# Reading a nanobody interface on MraZ, mutation by mutation

The surface this nanobody covers lies near the C-terminus of MraZ, a transcriptional regulator from Alphaproteobacteria. It consists of two helical stretches, the loop joining them and a further loop near the end of the chain. Acidic side chains are plentiful here, mixed with leucines, a tryptophan and an arginine.

The target sequence is: MSDYFISCALNAIDGKNRLSIPADYRQVIFARTATKDLRLAPSRNATCLVGFDRDRPDQLMADHRARFASENSRERDRDATQIFSGMVPLTIDDAGRVVLPPVLKRLRKIEGHAFFIGLGDYFEIWDPWVYLATDDADEVALETLREELLARKLPIDGPPA

The starting nanobody is: QVQLVESGGGLVQTGDSLRLSCAASGRTEIIAGMGWFRQAPGKERELVAAIKFVNSKTYYADFAKGRFTISRDNAKNMLYLRMSSLKPEDTAVYYCAATESFGRPTNAERYDYWGQGTQVTVSS

Modelled complex:
């Protein structure tokens, strides 16, 4: 049985870089692996982080092998580097939070808030204002984020001063 | 819920410069972008320039590139259009507009709020 990462959520990052992982996402991680272990990496496709359970790298490796058959090559090694070298293992604590590594925050410009987007097999974490600035962002997710920001009296025209 | 008031239009000569201003008031916190549109007699309303607030990215019609500059003073809720090297074909009513949408701000149909317009007339 597979559970999927669905829906969106907006959470603040506290002064200790702690970020709550949505309860539904924690359920998916535990259902897949029976652990609180999660992986974060910079996205290859967008200015965000991608997140998933600790078992998903097995599938990423299988997909990589399928693209490159059995032969060792420079192209094969560059592809693997892009998938795996930036991946950071994290454990969700008893309060449902992770400490977001400063390097990942810096690489994806995440500061005081994180916007989660479920993509089924994995999820994304965005700085809210980077997401709003993205020209090809999904309209439903944009409207969800807009309403979440307005409800919390956060500005939609840029991050708070 | 949002009111827009344009000013700065008038009669000028070919080659002159002119700055249009637009004051936004009301529920300005819901505005995601603003733009200037123009409509000449017998023609459809067309984009002149737009700005997406979250990243300050600007968009210009081809006829405006190199001659017109859109800018914003977010502290004063003001939008500006500086027009230089004006030509008779720039003669039109210029409208300030604001959108709540985060989509590309180049289509008039995305805009929820419009000003009354200000006439710009460029004589030969």
């Amino acid at each position: 049985m597979s559970d999927y990462f669905i829906s969106c959520a907006l959470n603040a990052i506290d002064g200790k870089n702690r970020l709550s992982i949505p309860a539904d996402y924690r359920q998916v991680i535990f259902a897949r692996t029976a652990t609180k272990d999660l992986r974060l990496a910079p996205s290859r496709n967008a200015t965000c982080l991608v997140g998933f359970d600790r078992d998903r790298p097995d599938q990423l490796m299988a997909d990589h092998r399928a693209r490159f058959a059995s032969e060792n090559s420079r192209e094969r090694d560059r592809d693997a580097t892009q998938i795996f070298s930036g991946m950071v293992p994290l454990t969700i604590d008893d309060a449902g939070r992770v400490v977001l590594p400063p390097v990942l925050k810096r690489l994806r410009k995440i500061e005081g808030h994180a916007f989660f987007i479920g993509l089924g097999d994995y999820f994304e974490i965005w700085d809210p204002w980077v997401y709003l600035a993205t020209d090809d962002a999904d309209e439903v997710a944009l409207e969800t984020l807009r309403e979440e920001l307005l409800a919390r009296k956060l500005p939609i025209d840029g991050p708070p001063a | 819920q949002v009111q827009l008031v344009e000013s700065g239009g008038g009669l000028v000569q070919t080659g002159d410069s002119l700055r249009l201003s637009c004051a936004a008031s009301g529920r300005t916190e819901i505005i995601a972008g603003m733009g200037w549109f123009r409509q000449a007699p017998g023609k459809e309303r067309e984009l002149v320039a737009a700005i997406k607030f979250v990243n300050s990215k600007t968009y210009y019609a081809d006829f405006a590139k190199g001659r017109f500059t859109i800018s914003r003073d977010n502290a004063k809720n003001m939008l500006y259009l500086r027009m230089s090297s004006l030509k008779p074909e720039d003669t039109a009513v210029y409208y300030c507009a604001a959108t709540e949408s985060f989509g590309r701000p180049t289509n008039a149909e995305r805009y929820d709020y419009w000003g009354q317009g200000t006439q710009v007339t460029v004589s030969s």

Every structure and outcome here is computed, and none is measured. Residues are numbered sequentially along each chain, without an antibody numbering scheme. Each variant is built on, and compared with, the reference: the best-ranked design at that point.

## CDR1 and CDR2 against the helices and loops

The first variant is E29→D, in CDR1, where the binder's glutamate only grazes target L150 and I156. It ranks level with the reference, which stays in place. Aspartate keeps the charge and the same faint contacts, so side-chain length seems to matter little here.

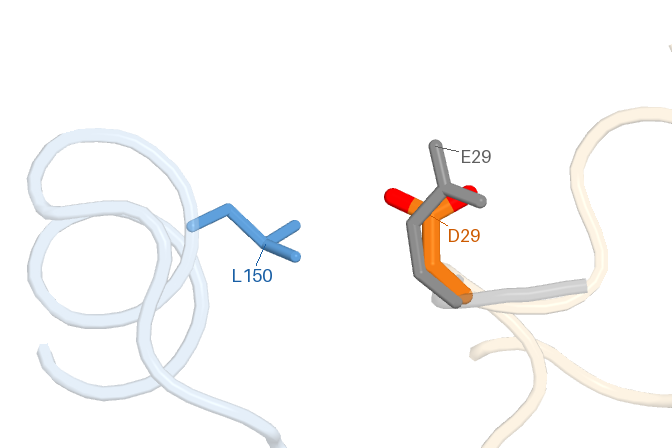
E29→D beside target L150, with the old side chain in gray, the new one in orange and the target in blue. These views use one predicted model apiece and draw its polar contacts as dashes; a bond that most other predictions lack is treated as absent in the text.

The next variant, E29→P/N55→D, changes the same peripheral glutamate along with CDR2's N55, which rests against target A133. It ranks far worse, and the calculation cannot place the binder reliably. Proline may strain CDR1, or the new aspartate may be repelled by the acidic surface, but the two effects cannot be separated.

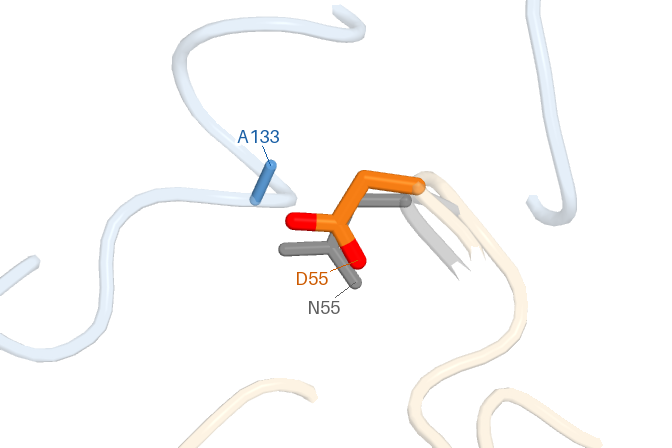
N55→D next to target A133.

K52→H/Y59→R alters two CDR2 residues. K52 hydrogen-bonds to the backbone of target L132, and Y59 brushes target D135. The calculation strongly disfavors this variant and finds no dependable binding geometry. Histidine is shorter than lysine and mostly neutral, so it may fail to reach that backbone, although the arginine could also be responsible.

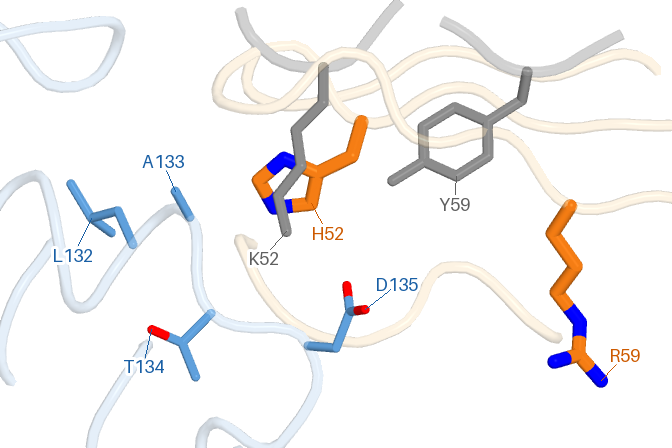
K52→H/Y59→R with target L132, A133, T134 and D135.

K52→N/Y59→R replaces the same two residues, this time putting a small amide where lysine meets target L132. It too scores far below the reference, with its placement unresolved. Both variants remove the lysine and both add R59, so either change could explain the two results.

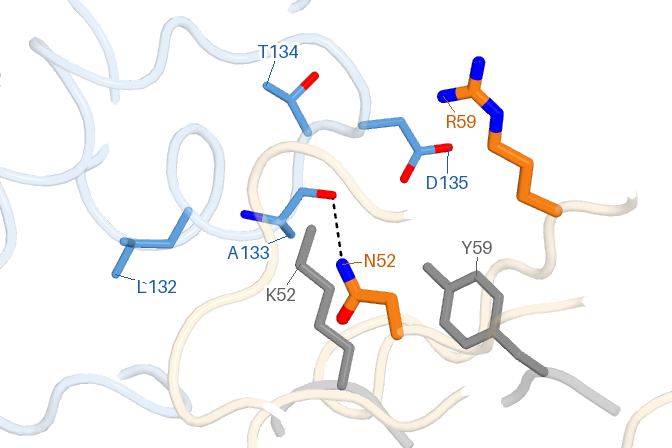
K52→N/Y59→R with target residues L132 to D135.

F53→K/V54→I moves to the tip of CDR2. F53 lies against target D157, while V54 nestles among target W129, L132, A133 and D157. The variant ranks far worse and has no trustworthy modelled complex. It both removes an aromatic ring and adds bulk in a snug spot, and either might be costly.

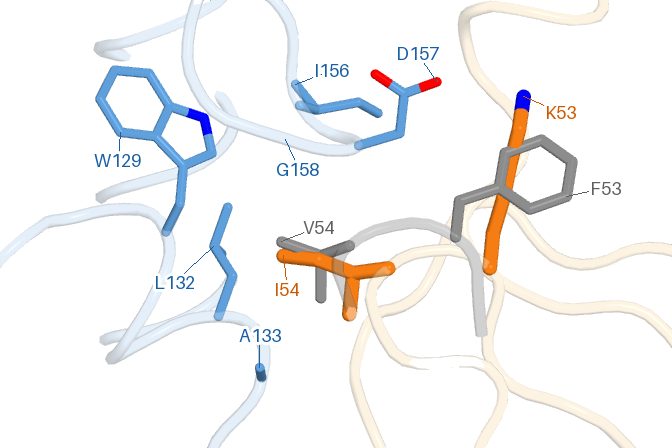
F53→K/V54→I among target W129, L132, A133, I156, D157 and G158.

F53→K alone tests the ring that covers target D157. This variant is also expected to be a much weaker binder, again without a reliable placement. The lysine is thus enough to cause a large drop, which leaves the effect of I54 unknown. A positive charge beside an aspartate looks attractive, but the flat hydrophobic ring probably supplies packing or loop support that lysine cannot.

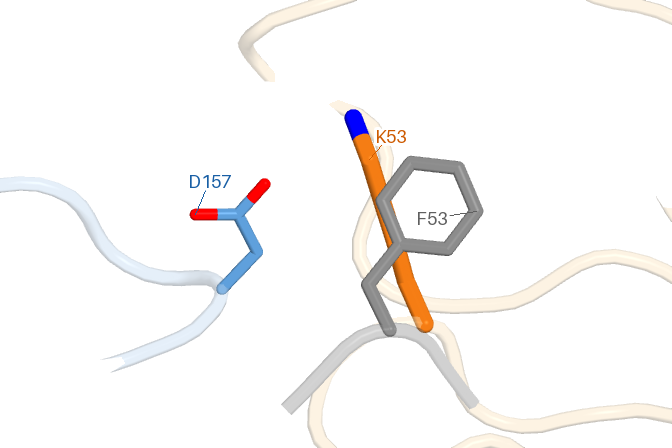
F53→K beside target D157.

## CDR3 and the helix from E139 to R146

E100→K/G103→K puts two positive charges into CDR3. The binder's E100 lies along target R146 and forms a salt bridge with it, whereas G103 has no consistent contact. The modelled interface improves, and this variant becomes the reference.

K100 gives up the salt bridge but makes a backbone hydrogen bond to R146. K103 leans on target E139 and pairs with its charge, and the binder's K52 gains a hydrogen bond to the backbone of target A133. A more positive loop plausibly suits this acidic surface, though neither lysine can be credited individually.

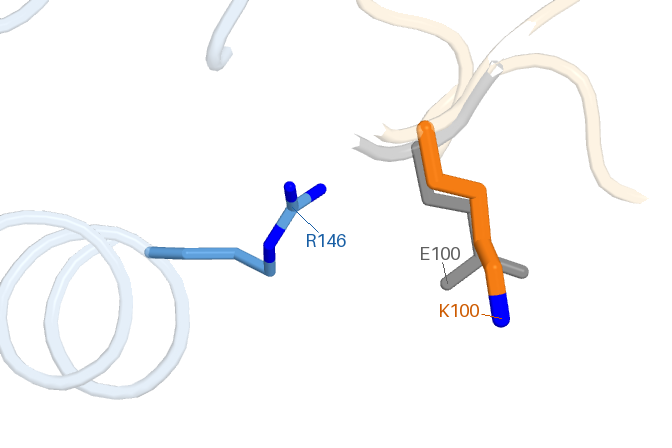
E100→K next to target R146.

S101→L enlarges a CDR3 serine that has only slight contact with target R146. The variant ranks worse and is set aside. The leucine merely skims target E143, so it may be adding hydrophobic surface without burying it.

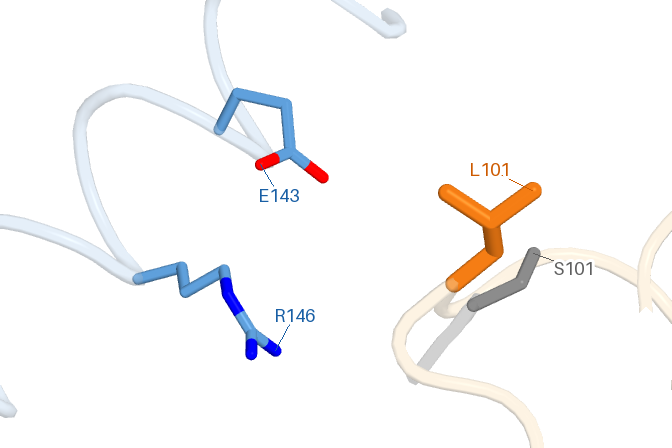
S101→L with target E143 and R146.

S101→L/R104→N repeats that serine mutation and also replaces the binder's R104, which lightly touches target D135. This pair scores above the reference and takes its place.

L101 now sits against target E139, L142 and E143, while N104 makes no lasting contact. On the binder, K57 forms a salt bridge with target D135, Y59 hydrogen-bonds to the same aspartate, and K100 settles against target R146. In exchange, F102 loses its packing with target L132, L142 and R146. Since the leucine alone is disfavored, removing R104 apparently lets the loop reposition and bury it. The value of N104 without L101 is untested.

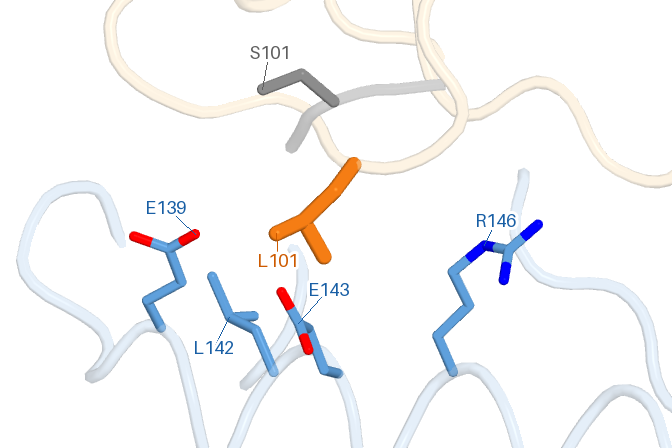
S101→L with target E139, L142, E143 and R146.

## The contacts at L150 and D157, and the length of CDR3

I30→M/F53→I swaps one hydrophobic residue each in CDR1 and CDR2. The backbone of I30 hydrogen-bonds to target R146, and F53 covers target D157. The modelled interface deteriorates sharply.

M30 touches target L150 but lacks the hydrogen bond, and I53 still meets D157. Over in CDR3, L101 loses its packing with target E143, as does K103 with target E139. The whole binder may have shifted slightly, and either mutation could be the cause.

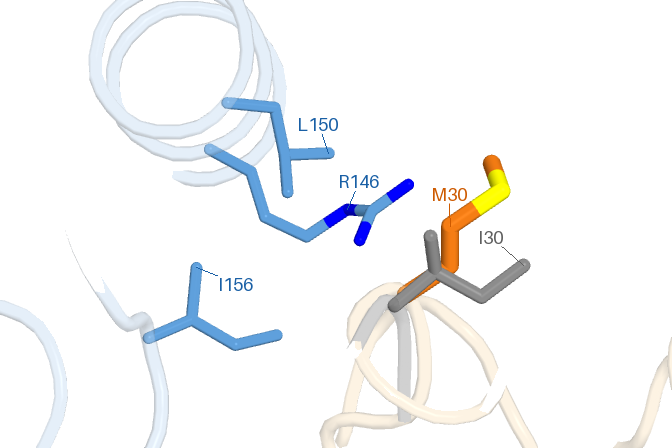
I30→M with target R146, L150 and I156.

N107→D adds a negative charge at a CDR3 position with no regular target contact. The ranking is essentially unchanged, and the reference keeps its asparagine. D107 also stays clear of MraZ, which probably explains why the charge is tolerated. L101 loses its packing with target E143 at no evident cost.

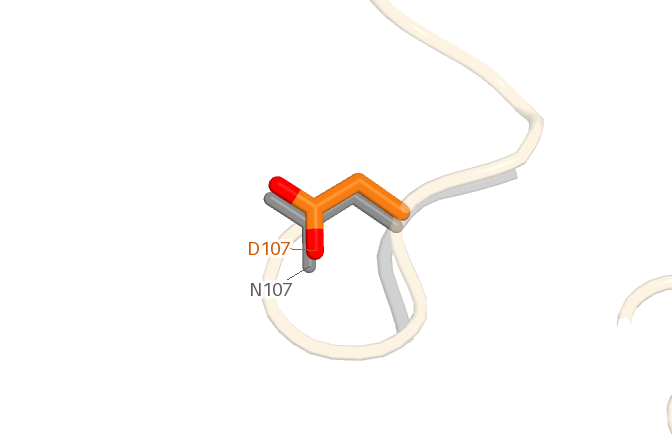
N107→D, with no target residue near enough to be drawn.

K103→I replaces a binder lysine that, in the current reference, hydrogen-bonds to the backbone of target A137 and lies against target E139. The variant falls far below the reference.

Isoleucine still touches E139 but has no side-chain donor for A137. The binder's F102 regains its packing with target L132, L142 and R146, while three other contacts disappear: K52 to target A133, Y59 to target D135 and L101 to target E139. The lysine's charged tip seems to help hold the whole arrangement in place.

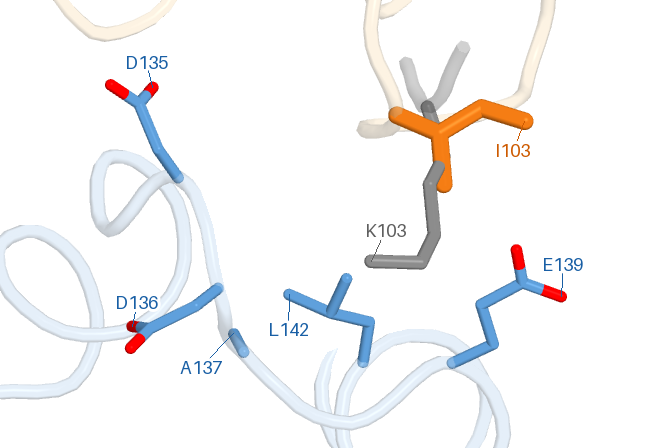
K103→I with target D135, D136, A137, E139 and L142.

T99→I changes a threonine at the base of CDR3 that makes no persistent contact with MraZ. The calculation favors this variant, and it becomes the reference. I99 does not engage the target either, and the only contact change is that K103 loses its packing with target E139. The contacts do not explain the gain, although better support for the loop is one possibility.

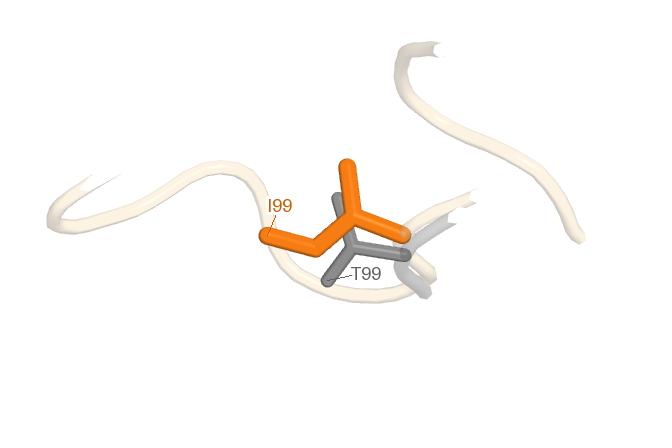
T99→I, with no target residue within drawing range.

## The D135 loop and the neighboring helical surfaces

K57→Y substitutes an aromatic ring for the CDR2 lysine that forms a salt bridge with target D135. The variant is expected to be a weaker binder. Tyrosine finds no stable contact, so the likely cost is a charge pair lost with nothing to replace it.

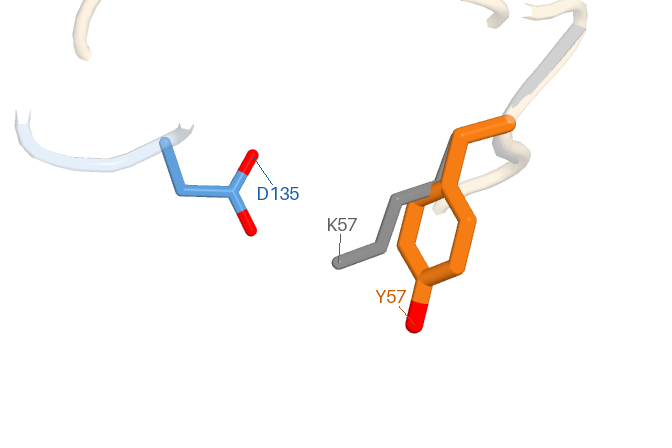
K57→Y beside target D135.

I30→T/F53→L makes two binder side chains smaller. In this reference I30 both rests on target L150 and hydrogen-bonds to target R146 through its backbone, and F53 lies on target D157. The variant ranks worse.

T30 keeps the hydrogen bond but loses the L150 contact, and L53 still reaches D157. Reduced hydrophobic coverage at either site could account for the decline. Every variant lacking F53 has been disfavored, though only the lysine was tested alone.

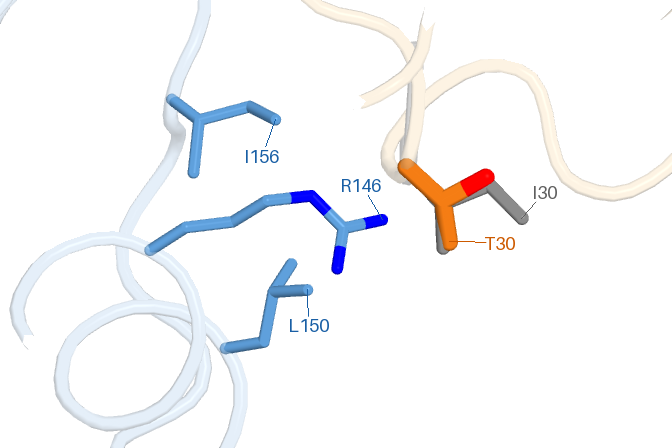
I30→T with target R146, L150 and I156.

V54→W places the largest side chain where the binder's valine fits among target W129, L132, A133 and D157. It scores far below the reference, and no convincing complex emerges. Tryptophan is probably too bulky for this space and prevents CDR2 from seating.

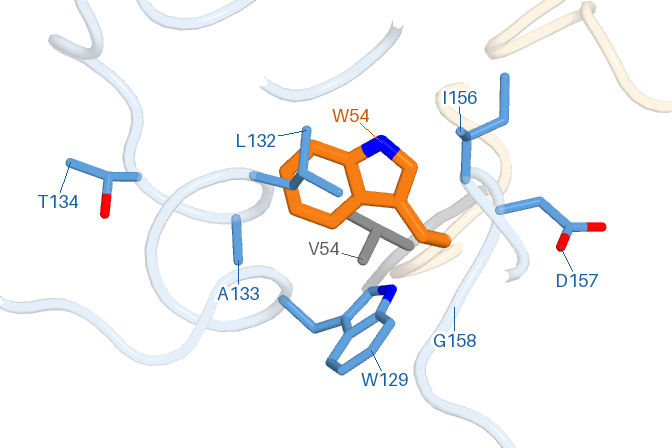
V54→W amid target W129, L132, A133, T134, I156, D157 and G158.

N55→G/K103→T removes the CDR2 side chain that rests on target A133 and shortens the CDR3 residue bonded to the backbone of target A137. The calculation disfavors it heavily.

G55 makes no sustained contact, and T103 only grazes target E139 and L142. The binder's K52 picks up a hydrogen bond to the backbone of target T134 but loses a salt bridge with target D135. The result agrees with the earlier sign that position 103 needs lysine's reach and charge, but the glycine may contribute too.

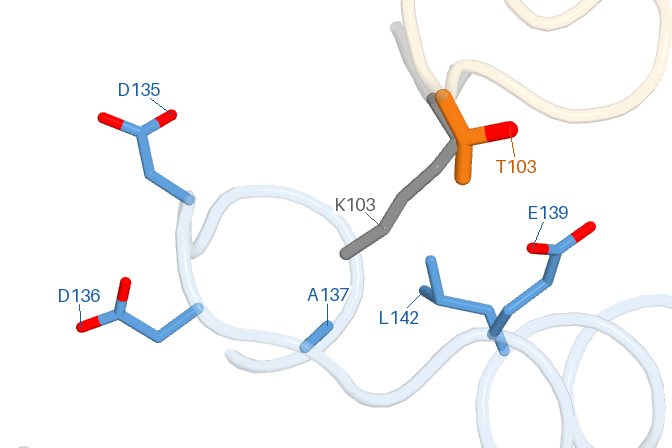
K103→T with target D135, D136, A137, E139 and L142.

Y59→H/F102→L changes two aromatic residues of the binder. Y59 hydrogen-bonds to target D135, and F102 by now has only marginal contact with target L142. This variant ranks far worse.

H59 no longer engages the target, and L102 only brushes target L132 and L142. The lost hydrogen bond is a plausible cause, but the phenylalanine may also help shape CDR3.

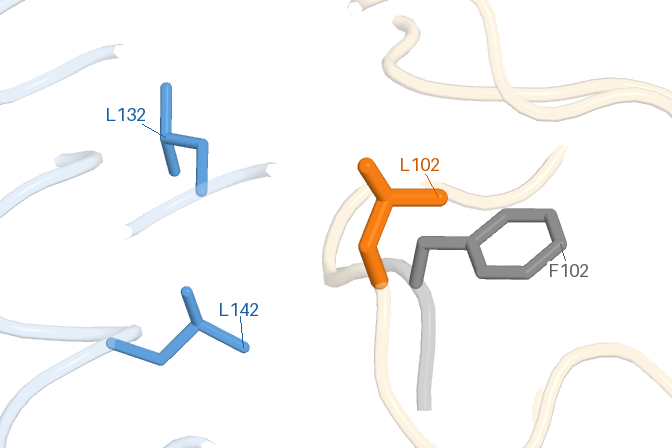
F102→L with target L132 and L142.

## What MraZ wants from a binder

The best design overall is the reference carrying T99→I/E100→K/S101→L/G103→K/R104→N. All five mutations lie in CDR3. It ranks far better than the starting nanobody, and its interface is predicted with confidence.

Its sequence is: QVQLVESGGGLVQTGDSLRLSCAASGRTEIIAGMGWFRQAPGKERELVAAIKFVNSKTYYADFAKGRFTISRDNAKNMLYLRMSSLKPEDTAVYYCAAIKLFKNPTNAERYDYWGQGTQVTVSS

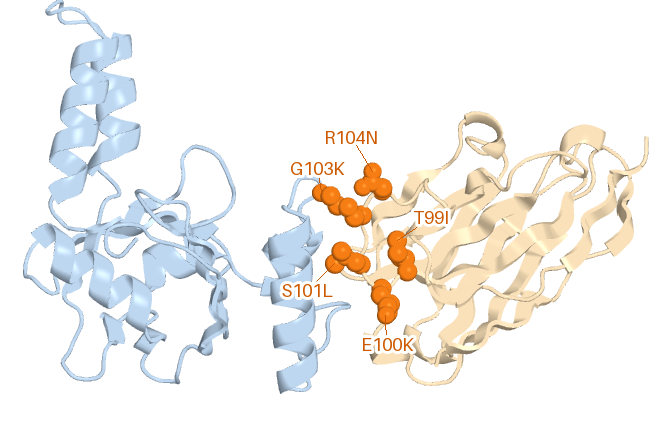
The final complex, with MraZ in pale blue, the nanobody in pale orange and the side chains that differ from the start as orange spheres.

The predictions favor positive charges and hydrogen-bond donors facing the target's acidic residues and loop backbone. Target D135 is met by the binder's K52, K57 and Y59, and K52 also bonds to the backbone of target L132 and A133. The binder's K103 reaches the backbone of target A137, R110 pairs with target E139, and framework R72 pairs with target D157. The two arginines were never varied.

Between these polar anchors, the calculation prefers hydrophobic side chains of well-matched size. On the binder, that means a small valine at 54 against target W129, L132 and A133, phenylalanine at 53 over target D157, and isoleucine at 30 against target L150. Leucine at 101 fits against target E139, L142 and E143 when accompanied by N104, and isoleucine at 99 helps without touching the target. Target R146 is held by backbone hydrogen bonds from I30 and K100, despite the like charge of that lysine.

The predictions argue against a bulky residue at binder position 54, lysine at 53, and uncharged replacements for K57 or K103. Changes at 52, 55, 59 and 102 also call for caution, though they were only tested in pairs. Conservative changes at 29 and 107 make little difference. Added positive charge is favored only in the right places, and even a promising hydrophobic contact can depend on the rest of its loop.